User: A tryptophan on a β-strand marks the site where this 74-residue minibinder is modelled against an acyl-CoA thioesterase from a Marinimicrobia bacterium.

Target: MEKVTARYSQLVMPNDLNNLGTLFGGKMVSWMDISAGKAARRFLRGSDAAGAVTKAIDKMVFSEPVYGGEWVNFVATIGSAGTTSFTVDIKATAEDETGQPRPVCKACFTFVAVKKGDDGKWHKVPHGKQ

Starting binder: SSRVENIDVEDIEHAVEKFRRYMAREGSYDSLTVAMIRGILAMIRAARERGRGEGLEDPAAELERMLREARAQQ

Predicted complex (target, then binder):
Amino acid sequence: MEKVTARYSQLVMPNDLNNLGTLFGGKMVSWMDISAGKAARRFLRGSDAAGAVTKAIDKMVFSEPVYGGEWVNFVATIGSAGTTSFTVDIKATAEDETGQPRPVCKACFTFVAVKKGDDGKWHKVPHGKQ
Amino acid sequence: SSRVENIDVEDIEHAVEKFRRYMAREGSYDSLTVAMIRGILAMIRAARERGRGEGLEDPAAELERMLREARAQQ
Repeated sequence: MEKVTARYSQLVMPNDLNNLGTLFGGKMVSWMDISAGKAARRFLRGSDAAGAVTKAIDKMVFSEPVYGGEWVNFVATIGSAGTTSFTVDIKATAEDETGQPRPVCKACFTFVAVKKGDDGKWHKVPHGKQ
Repeated sequence: SSRVENIDVEDIEHAVEKFRRYMAREGSYDSLTVAMIRGILAMIRAARERGRGEGLEDPAAELERMLREARAQQ
């Protein structure tokens, strides 16, 4: 079965930078979470789930610094799936003014499919996907 | 073909929006600002080459004007 994939791109703004002039790790994590969420929503399309929540982030590696004015490009691909859970593998590349892409980050996110219960709180729900 | 081949127009639009807000607050052209303008224009060009640049004409014209202004203030 073909794997679900999503793409996302961000321009690194001056306010995304630390004192060293490199992209904050926390900002990268937030963009990776957005990218993974895009894949998750595509994966859950047509299911009983109303959304997905991040359960875990594993194997995160920052391989090279990223600088202001660069674009960071994300490819998020659905990995494995359990009954309510599923994983998303994310690879991030950056481009400077030369346009040559380089790997800068990767991680594996675990999501849980959720639906709002009668108590107004989110509960795990089987997604029925593979 | 060194640029992201399948960049979403929505991501370009989001970057333009962020840049406008940044310029409204900061108001100056430095080398980083110029790099951001050039980067967005390159992404618009890439989208056009893939037939997906429709609706980016006004942002492109705005950014090109800003680039001319930045050069004039050298």

How do they meet?

Model: The structures here are computed, and every effect comes from comparing predicted interfaces rather than from measurement. The binder's first two helices cover that tryptophan, Trp71, along with the target's Leu11, Met13 and Pro14, while its N-terminal loop reaches target Asn73 and Glu95. Each variant mutates the binder and is compared with the working design, meaning the best one so far.

User: What does p.Arg3Ser/p.Asp11Leu do?

Model: It scores far below the starting design. In the binder's loop, Arg3 forms a salt bridge with target Glu95, and in helix 1, Asp11 hydrogen-bonds to the backbone of target Ser9. The replacements lack the chemistry for those respective bonds, but the variant cannot be placed reliably, and neither mutation can be singled out.

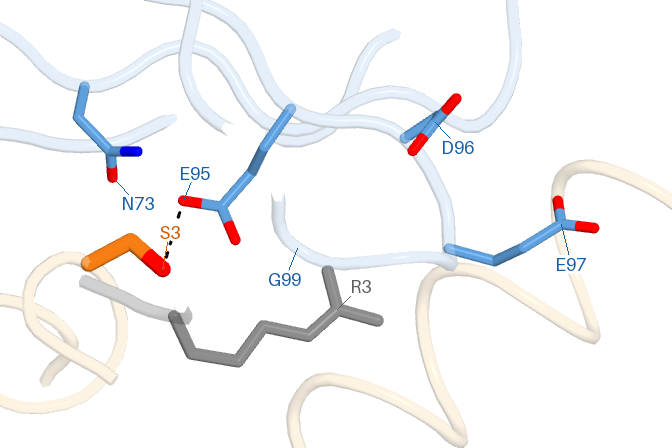
Binder p.Arg3Ser, with the old side chain in gray, the new in orange, and target residues including Glu95 and Asp96 in blue. These views use one predicted model apiece and draw its polar contacts as dashes; the text goes by what most predictions agree on, which may be fewer bonds.

User: What about p.Ala35Lys?

Model: Predicted binding is improved. Ala35, on helix 2, has no consistent partner, whereas lysine hydrogen-bonds to the backbone of target Gly68 and rests against target Gly69 and Glu97. Its length probably bridges a gap that alanine cannot. This becomes the working design.

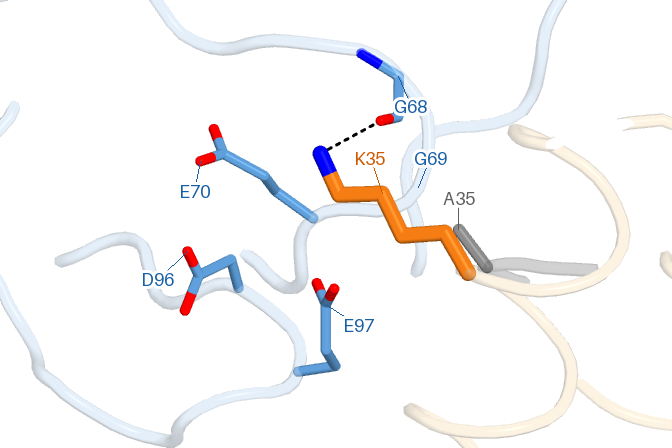
Binder p.Ala35Lys beside target Gly68, Gly69 and Glu97.

User: And p.Arg3Leu/p.Ala15Tyr?

Model: Predicted binding is greatly reduced. Leucine cannot reproduce Arg3's salt bridge to target Glu95, and tyrosine may be too large where Ala15, on helix 1, nestles against target Leu11 and Trp71. Both are inferences, since no dependable arrangement of the complex emerges.

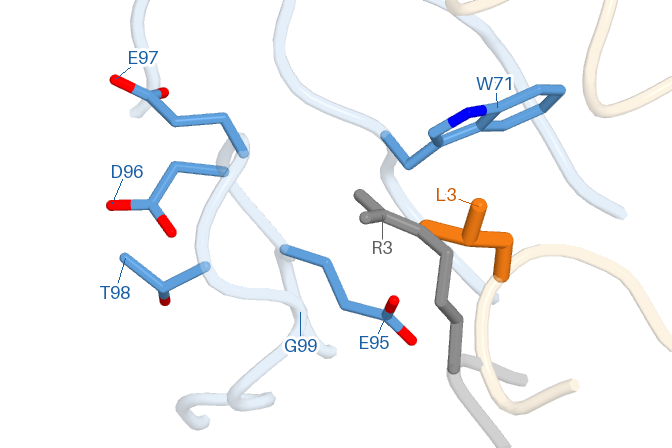
Binder p.Arg3Leu near target Glu95 and Glu97.

User: How does p.Arg3Phe fare?

Model: It scores below the working design. Phenylalanine lies against target Glu95, but gives up the salt bridge and a hydrogen bond to the backbone of target Glu97. Binder Arg38 gains contact with that Glu97, while binder Met43 leaves Glu95. This acidic patch appears to prefer a positive side chain.

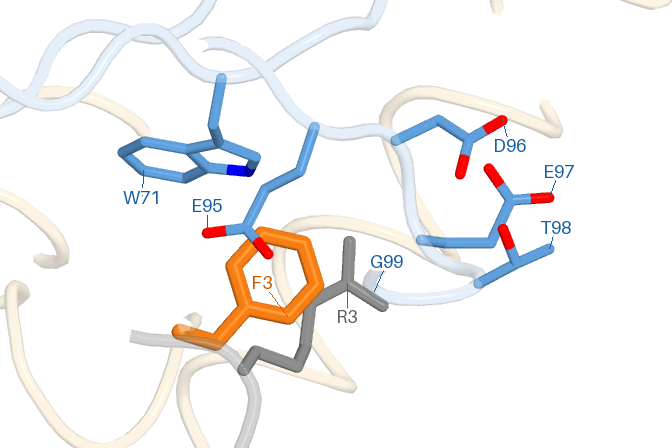
Binder p.Arg3Phe with target Glu95, Asp96 and Glu97.

User: What happens with p.Ile12Val?

Model: Predicted binding is reduced. Both isoleucine and the shorter valine only graze target Trp71 from helix 1, so the contacts do not explain the drop.

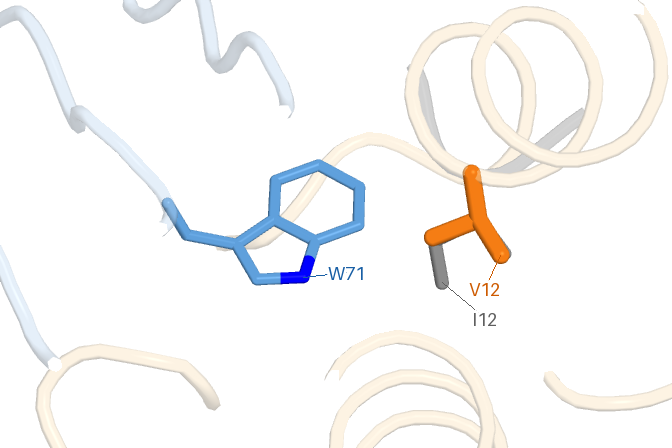
Binder p.Ile12Val next to target Trp71.

User: What comes of p.Arg3Asp/p.Met36Arg?

Model: This variant scores below the working design. Asp3 bonds to target Glu95 through its backbone, but brings two negative charges together. On helix 2, Met36 covers target Leu11, Met13 and Pro14, whereas arginine only skims the region around target Gly68. The binder shifts, gaining contacts through its Ser2 and Phe19 but losing those of its Leu32 and the hydrogen bond from its Lys35. Repulsion and lost hydrophobic packing may both contribute.

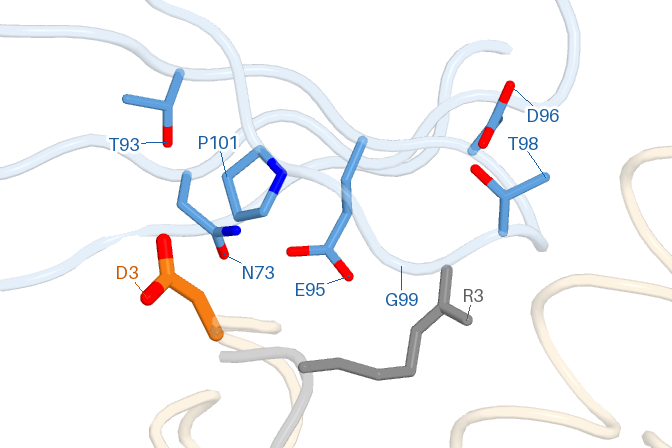
Binder p.Arg3Asp near target Glu95 and Gly99.

User: And p.Arg3Asp/p.Ala15Asn?

Model: It scores far below the working design. Asp3 keeps no stable contact in place of arginine's salt bridge. Asn15 still touches target Leu11 and Trp71 and adds hydrogen bonds to the backbone of target Ser9 and Leu11. Those bonds may not repay the cost of burying a larger, polar group, though the two mutations' effects cannot be separated.

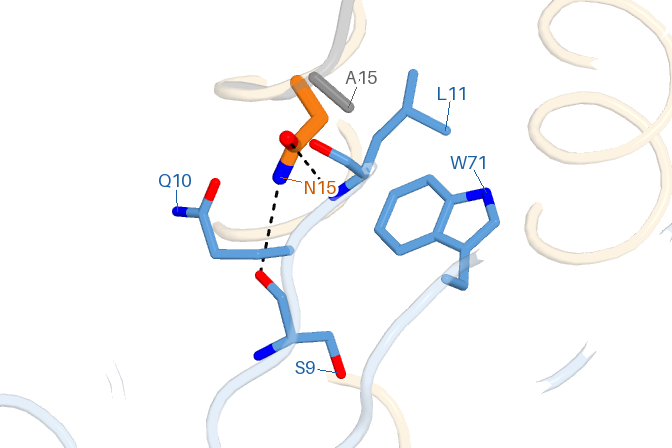
Binder p.Ala15Asn among target Ser9, Gln10, Leu11 and Trp71.

User: How about p.Ala15Tyr/p.Leu32Phe?

Model: Predicted binding is sharply reduced. Ala15 normally fits against target Leu11 and Trp71, and Leu32, on helix 2, against target Pro14 and Gly68. Aromatic rings might overcrowd these spots, but the variant's placement is too uncertain to show its contacts.

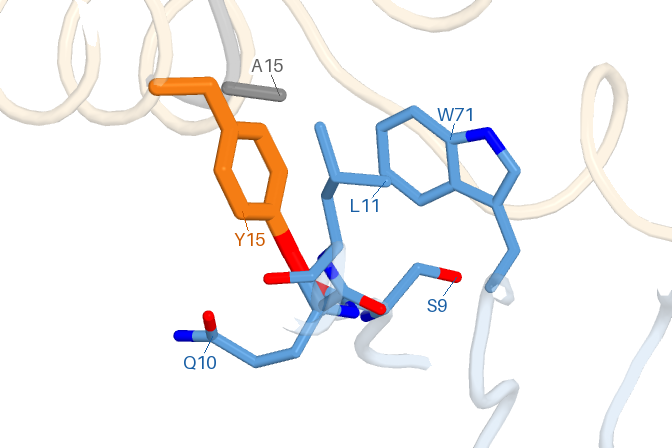
Binder p.Ala15Tyr beside target Leu11 and Trp71.

User: What is the effect of p.Lys18Glu?

Model: The variant scores below the working design. From helix 1, Lys18 hydrogen-bonds to target Gln10 and the backbone of target Leu11, and lies along target Met13. Glutamate merely brushes that methionine. It is shorter and cannot donate a hydrogen bond to a backbone carbonyl, which plausibly explains the loss.

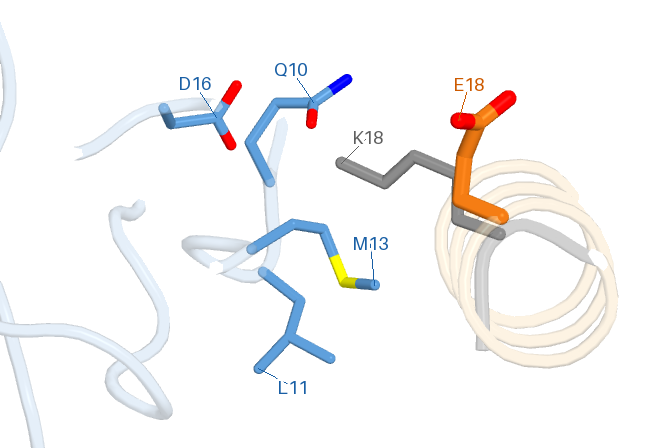
Binder p.Lys18Glu with target Gln10, Leu11 and Met13.

User: And of p.Asp11Glu?

Model: Predicted binding is greatly reduced. Glutamate keeps aspartate's contacts with target Tyr8 and Ser9 and even adds a salt bridge to target Arg7. However, binder Lys18 loses its bond to the backbone of target Leu11. One extra methylene may disturb how helix 1 sits along the strand, outweighing the new charge pair.

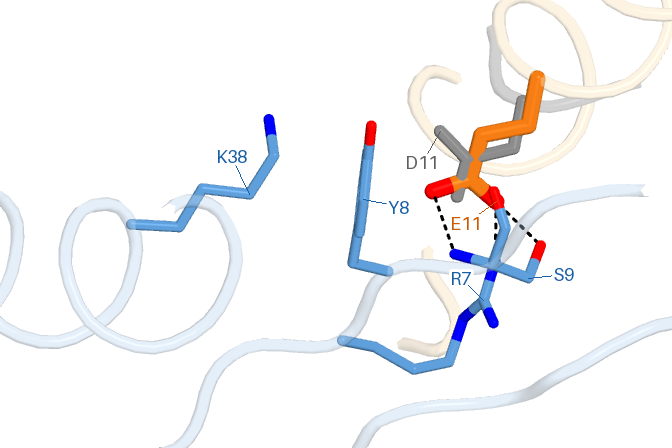
Binder p.Asp11Glu alongside target Arg7, Tyr8 and Ser9.

User: Where does p.Met36Leu/p.Gly39Ser land?

Model: It scores above the working design. Leu36 preserves methionine's packing against target Leu11, Met13 and Pro14. One turn along helix 2, Gly39 hardly reaches the target, whereas Ser39 hydrogen-bonds to the backbone of target Gly69 and, through its own backbone, to target Trp71. Binder Met43 loses contact with target Glu95. The new bonds could help, as could leucine's fit, but neither mutation is tested alone. Both carry forward.

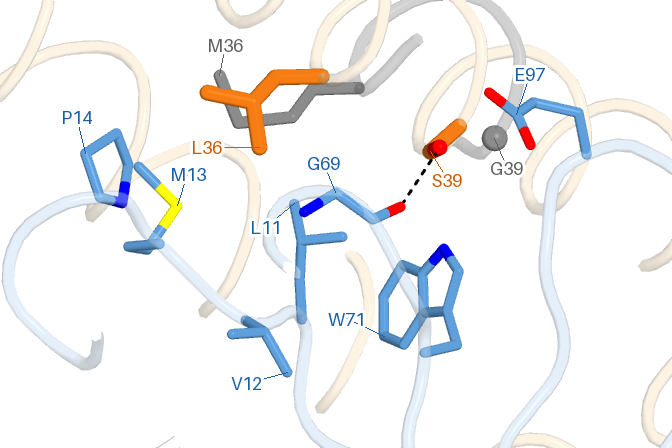
Binder p.Met36Leu/p.Gly39Ser with target Leu11, Met13, Pro14, Gly69 and Trp71.

User: What does p.Arg50Gln/p.Met66His do?

Model: Predicted binding is improved. Position 50 on helix 2 and position 66 on helix 3 have no lasting contact with the target before or after. Elsewhere, binder Arg3 loses a bond to the backbone of target Asp96, and binder Ile7 leaves target Trp71. These changes do not account for the gain. Both mutations join the working design.

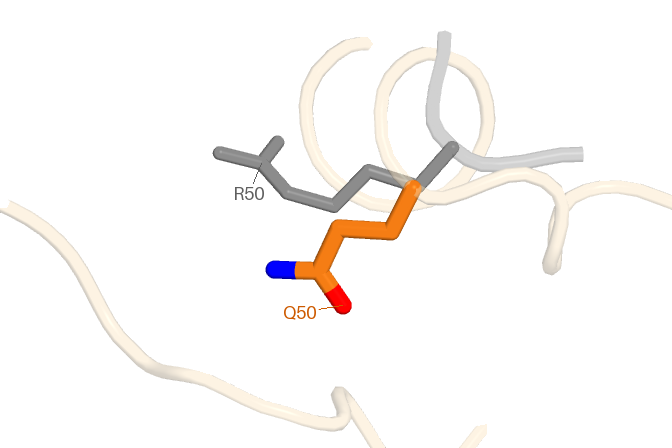
Binder p.Arg50Gln, with no target residue near enough to draw.

User: How does p.Ile12Ala/p.Ala15Ser compare?

Model: It scores far below the working design. Position 12 still grazes target Trp71, and Ser15 touches target Leu11 and Trp71 as alanine does, while binder Val4 loses target Asn73. A hydroxyl may suit this hydrophobic spot poorly, and trimming Ile12 is already unfavorable with valine, but the contacts say little about why the drop is so large.

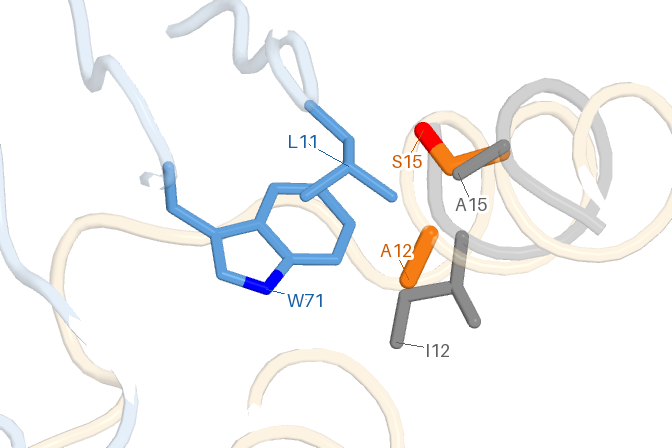
Binder p.Ile12Ala/p.Ala15Ser beside target Leu11 and Trp71.

User: What about p.Asn6Ser/p.Ser39Asp?

Model: Predicted binding is strongly reduced. Loop position 6 has only a glancing contact with target Arg7 either way. Asp39 loses serine's bonds to target Gly69 and Trp71, binder Lys35 lets go of target Gly68 and Gly69, and binder Val4 leaves target Asn73. New packing by binder Ile7 and a salt bridge from binder Lys18 to target Asp16 do not compensate. A carboxylate probably sits badly near backbone carbonyls, although its effect is not isolated.

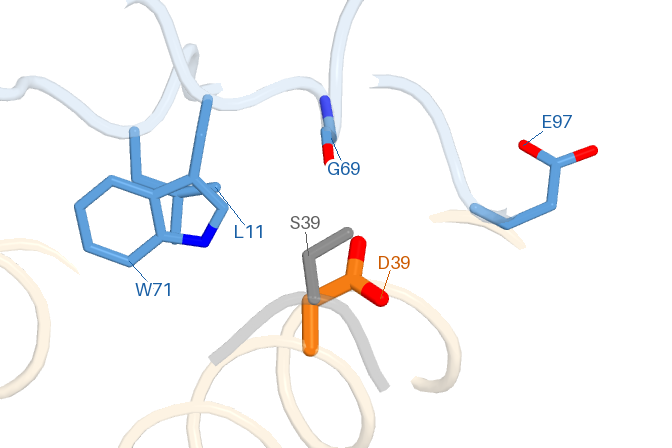
Binder p.Ser39Asp near target Gly69, Trp71 and Glu97.

User: And p.Asp11Glu/p.Leu32His?

Model: This pair scores far below the working design. Glu11 retains the contacts with target Tyr8 and Ser9, while His32 keeps target Pro14 but loses target Gly68. Binder Ile7 and Lys35 gain some packing. Since p.Asp11Glu alone causes a large drop in an earlier working design, histidine's share is unclear.

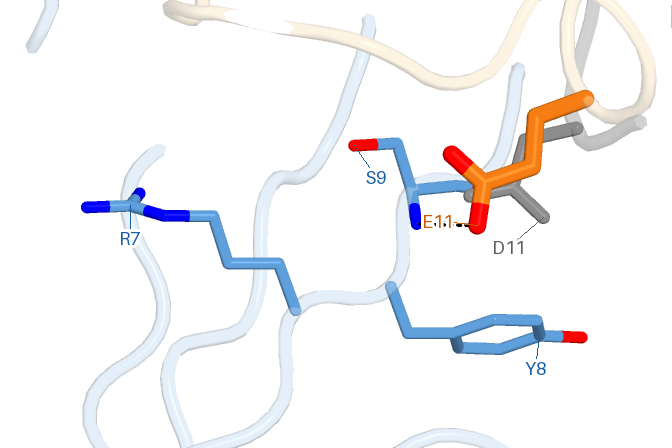
Binder p.Asp11Glu next to target Arg7, Tyr8 and Ser9.

User: What follows from p.Phe19Leu/p.Leu36Phe?

Model: Predicted binding is greatly reduced. Position 19, on helix 1, stays at the fringe of target Met13. Phe36 keeps target Met13, Pro14 and Gly69 but loses target Leu11, and binder Leu32 and Lys35 lose packing too. Binder Lys18 and Ser39 gain polar contacts, to no net benefit. The ring may wedge helix 2 outward, though the mutation at 19 could also matter.

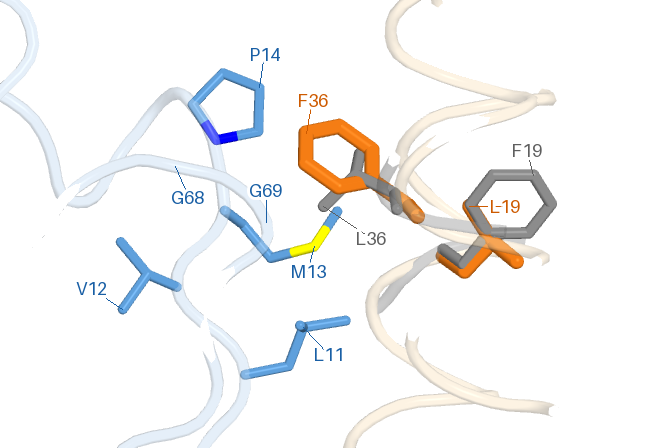
Binder p.Phe19Leu/p.Leu36Phe with target Leu11, Met13 and Pro14.

User: How does p.Val4Asn/p.Asp11Ser fare?

Model: It scores below the working design. In the loop, Val4 leans on target Asn73, whereas asparagine finds no regular partner. Ser11 keeps the hydrogen bond to the backbone of target Ser9 but no longer touches target Tyr8. Lost packing at either position could be responsible.

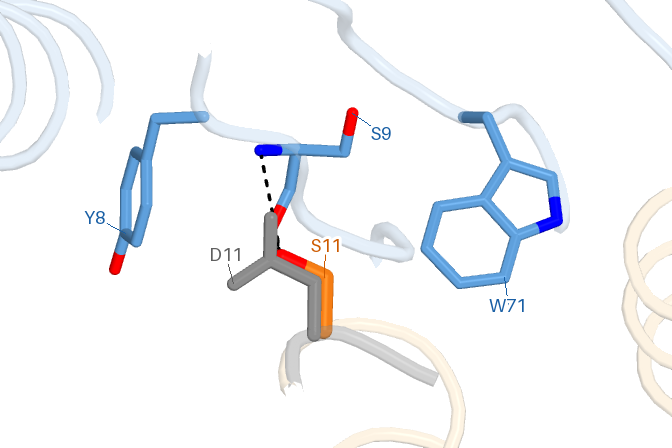
Binder p.Asp11Ser beside target Tyr8 and Ser9.

User: What happens with p.Glu5Tyr/p.Lys18Tyr?

Model: Predicted binding is reduced. The loop's Glu5 holds target Arg7 with a salt bridge and a backbone hydrogen bond, which tyrosine trades for packing against target Arg7, Asn73 and Val75. Tyr18 keeps target Met13 but drops lysine's hydrogen bonds. Binder Ile7 gains packing, while binder Val4 and Asp11 lose some. Aromatic contact seems a poor substitute for the polar bonds at one or both positions.

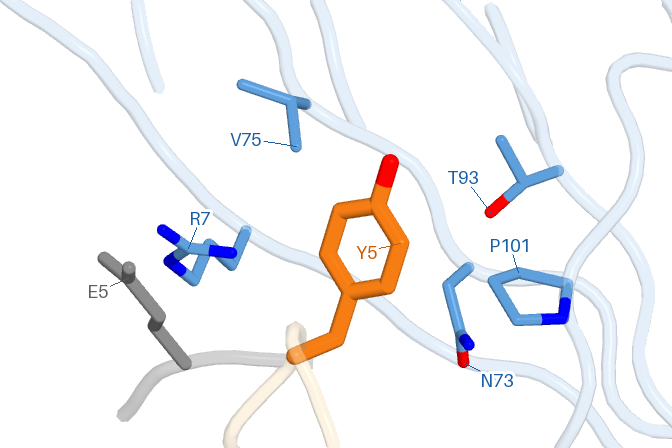
Binder p.Glu5Tyr near target Arg7, Asn73 and Val75.

User: Which design is best overall?

Model: The one carrying p.Ala35Lys/p.Met36Leu/p.Gly39Ser/p.Arg50Gln/p.Met66His. It scores far above the start and its interface is predicted with confidence, though whether it really binds is unknown.

Final binder: SSRVENIDVEDIEHAVEKFRRYMAREGSYDSLTVKLIRSILAMIRAAREQGRGEGLEDPAAELERHLREARAQQ

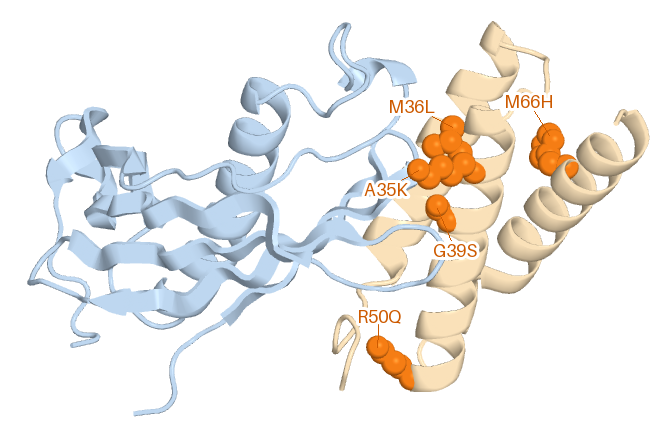
The whole final complex, with the target in pale blue, the binder in pale orange, and side chains that differ from the start as orange spheres.

User: What does this target want from a binder?

Model: The predictions favor a closely fitted hydrophobic center. Binder Ala15, Leu36, Ile40 and Met43 together cover target Leu11 and Trp71, while binder Tyr22 and Leu32 extend the cover to target Pro14. Position 15 seems to need a tiny nonpolar side chain and 36 an aliphatic one, although both are only mutated in pairs.

Around that center, they favor hydrogen bonds to the target's backbone, made by aspartate at binder position 11, lysines at 18 and 35, and serine at 39. In the binder's loop, Val4 meets target Asn73 and Glu5 pairs with target Arg7. Binder Arg3 and Ile12 are also worth keeping, even though neither is a firm contact in the final interface.

The predictions argue against lengthening binder Asp11, shortening Ile12, or losing the positive side chains at 3 and 18. With less certainty, they also disfavor bulky or polar residues at 15, an aromatic or charged residue at 36, and an acid at 39.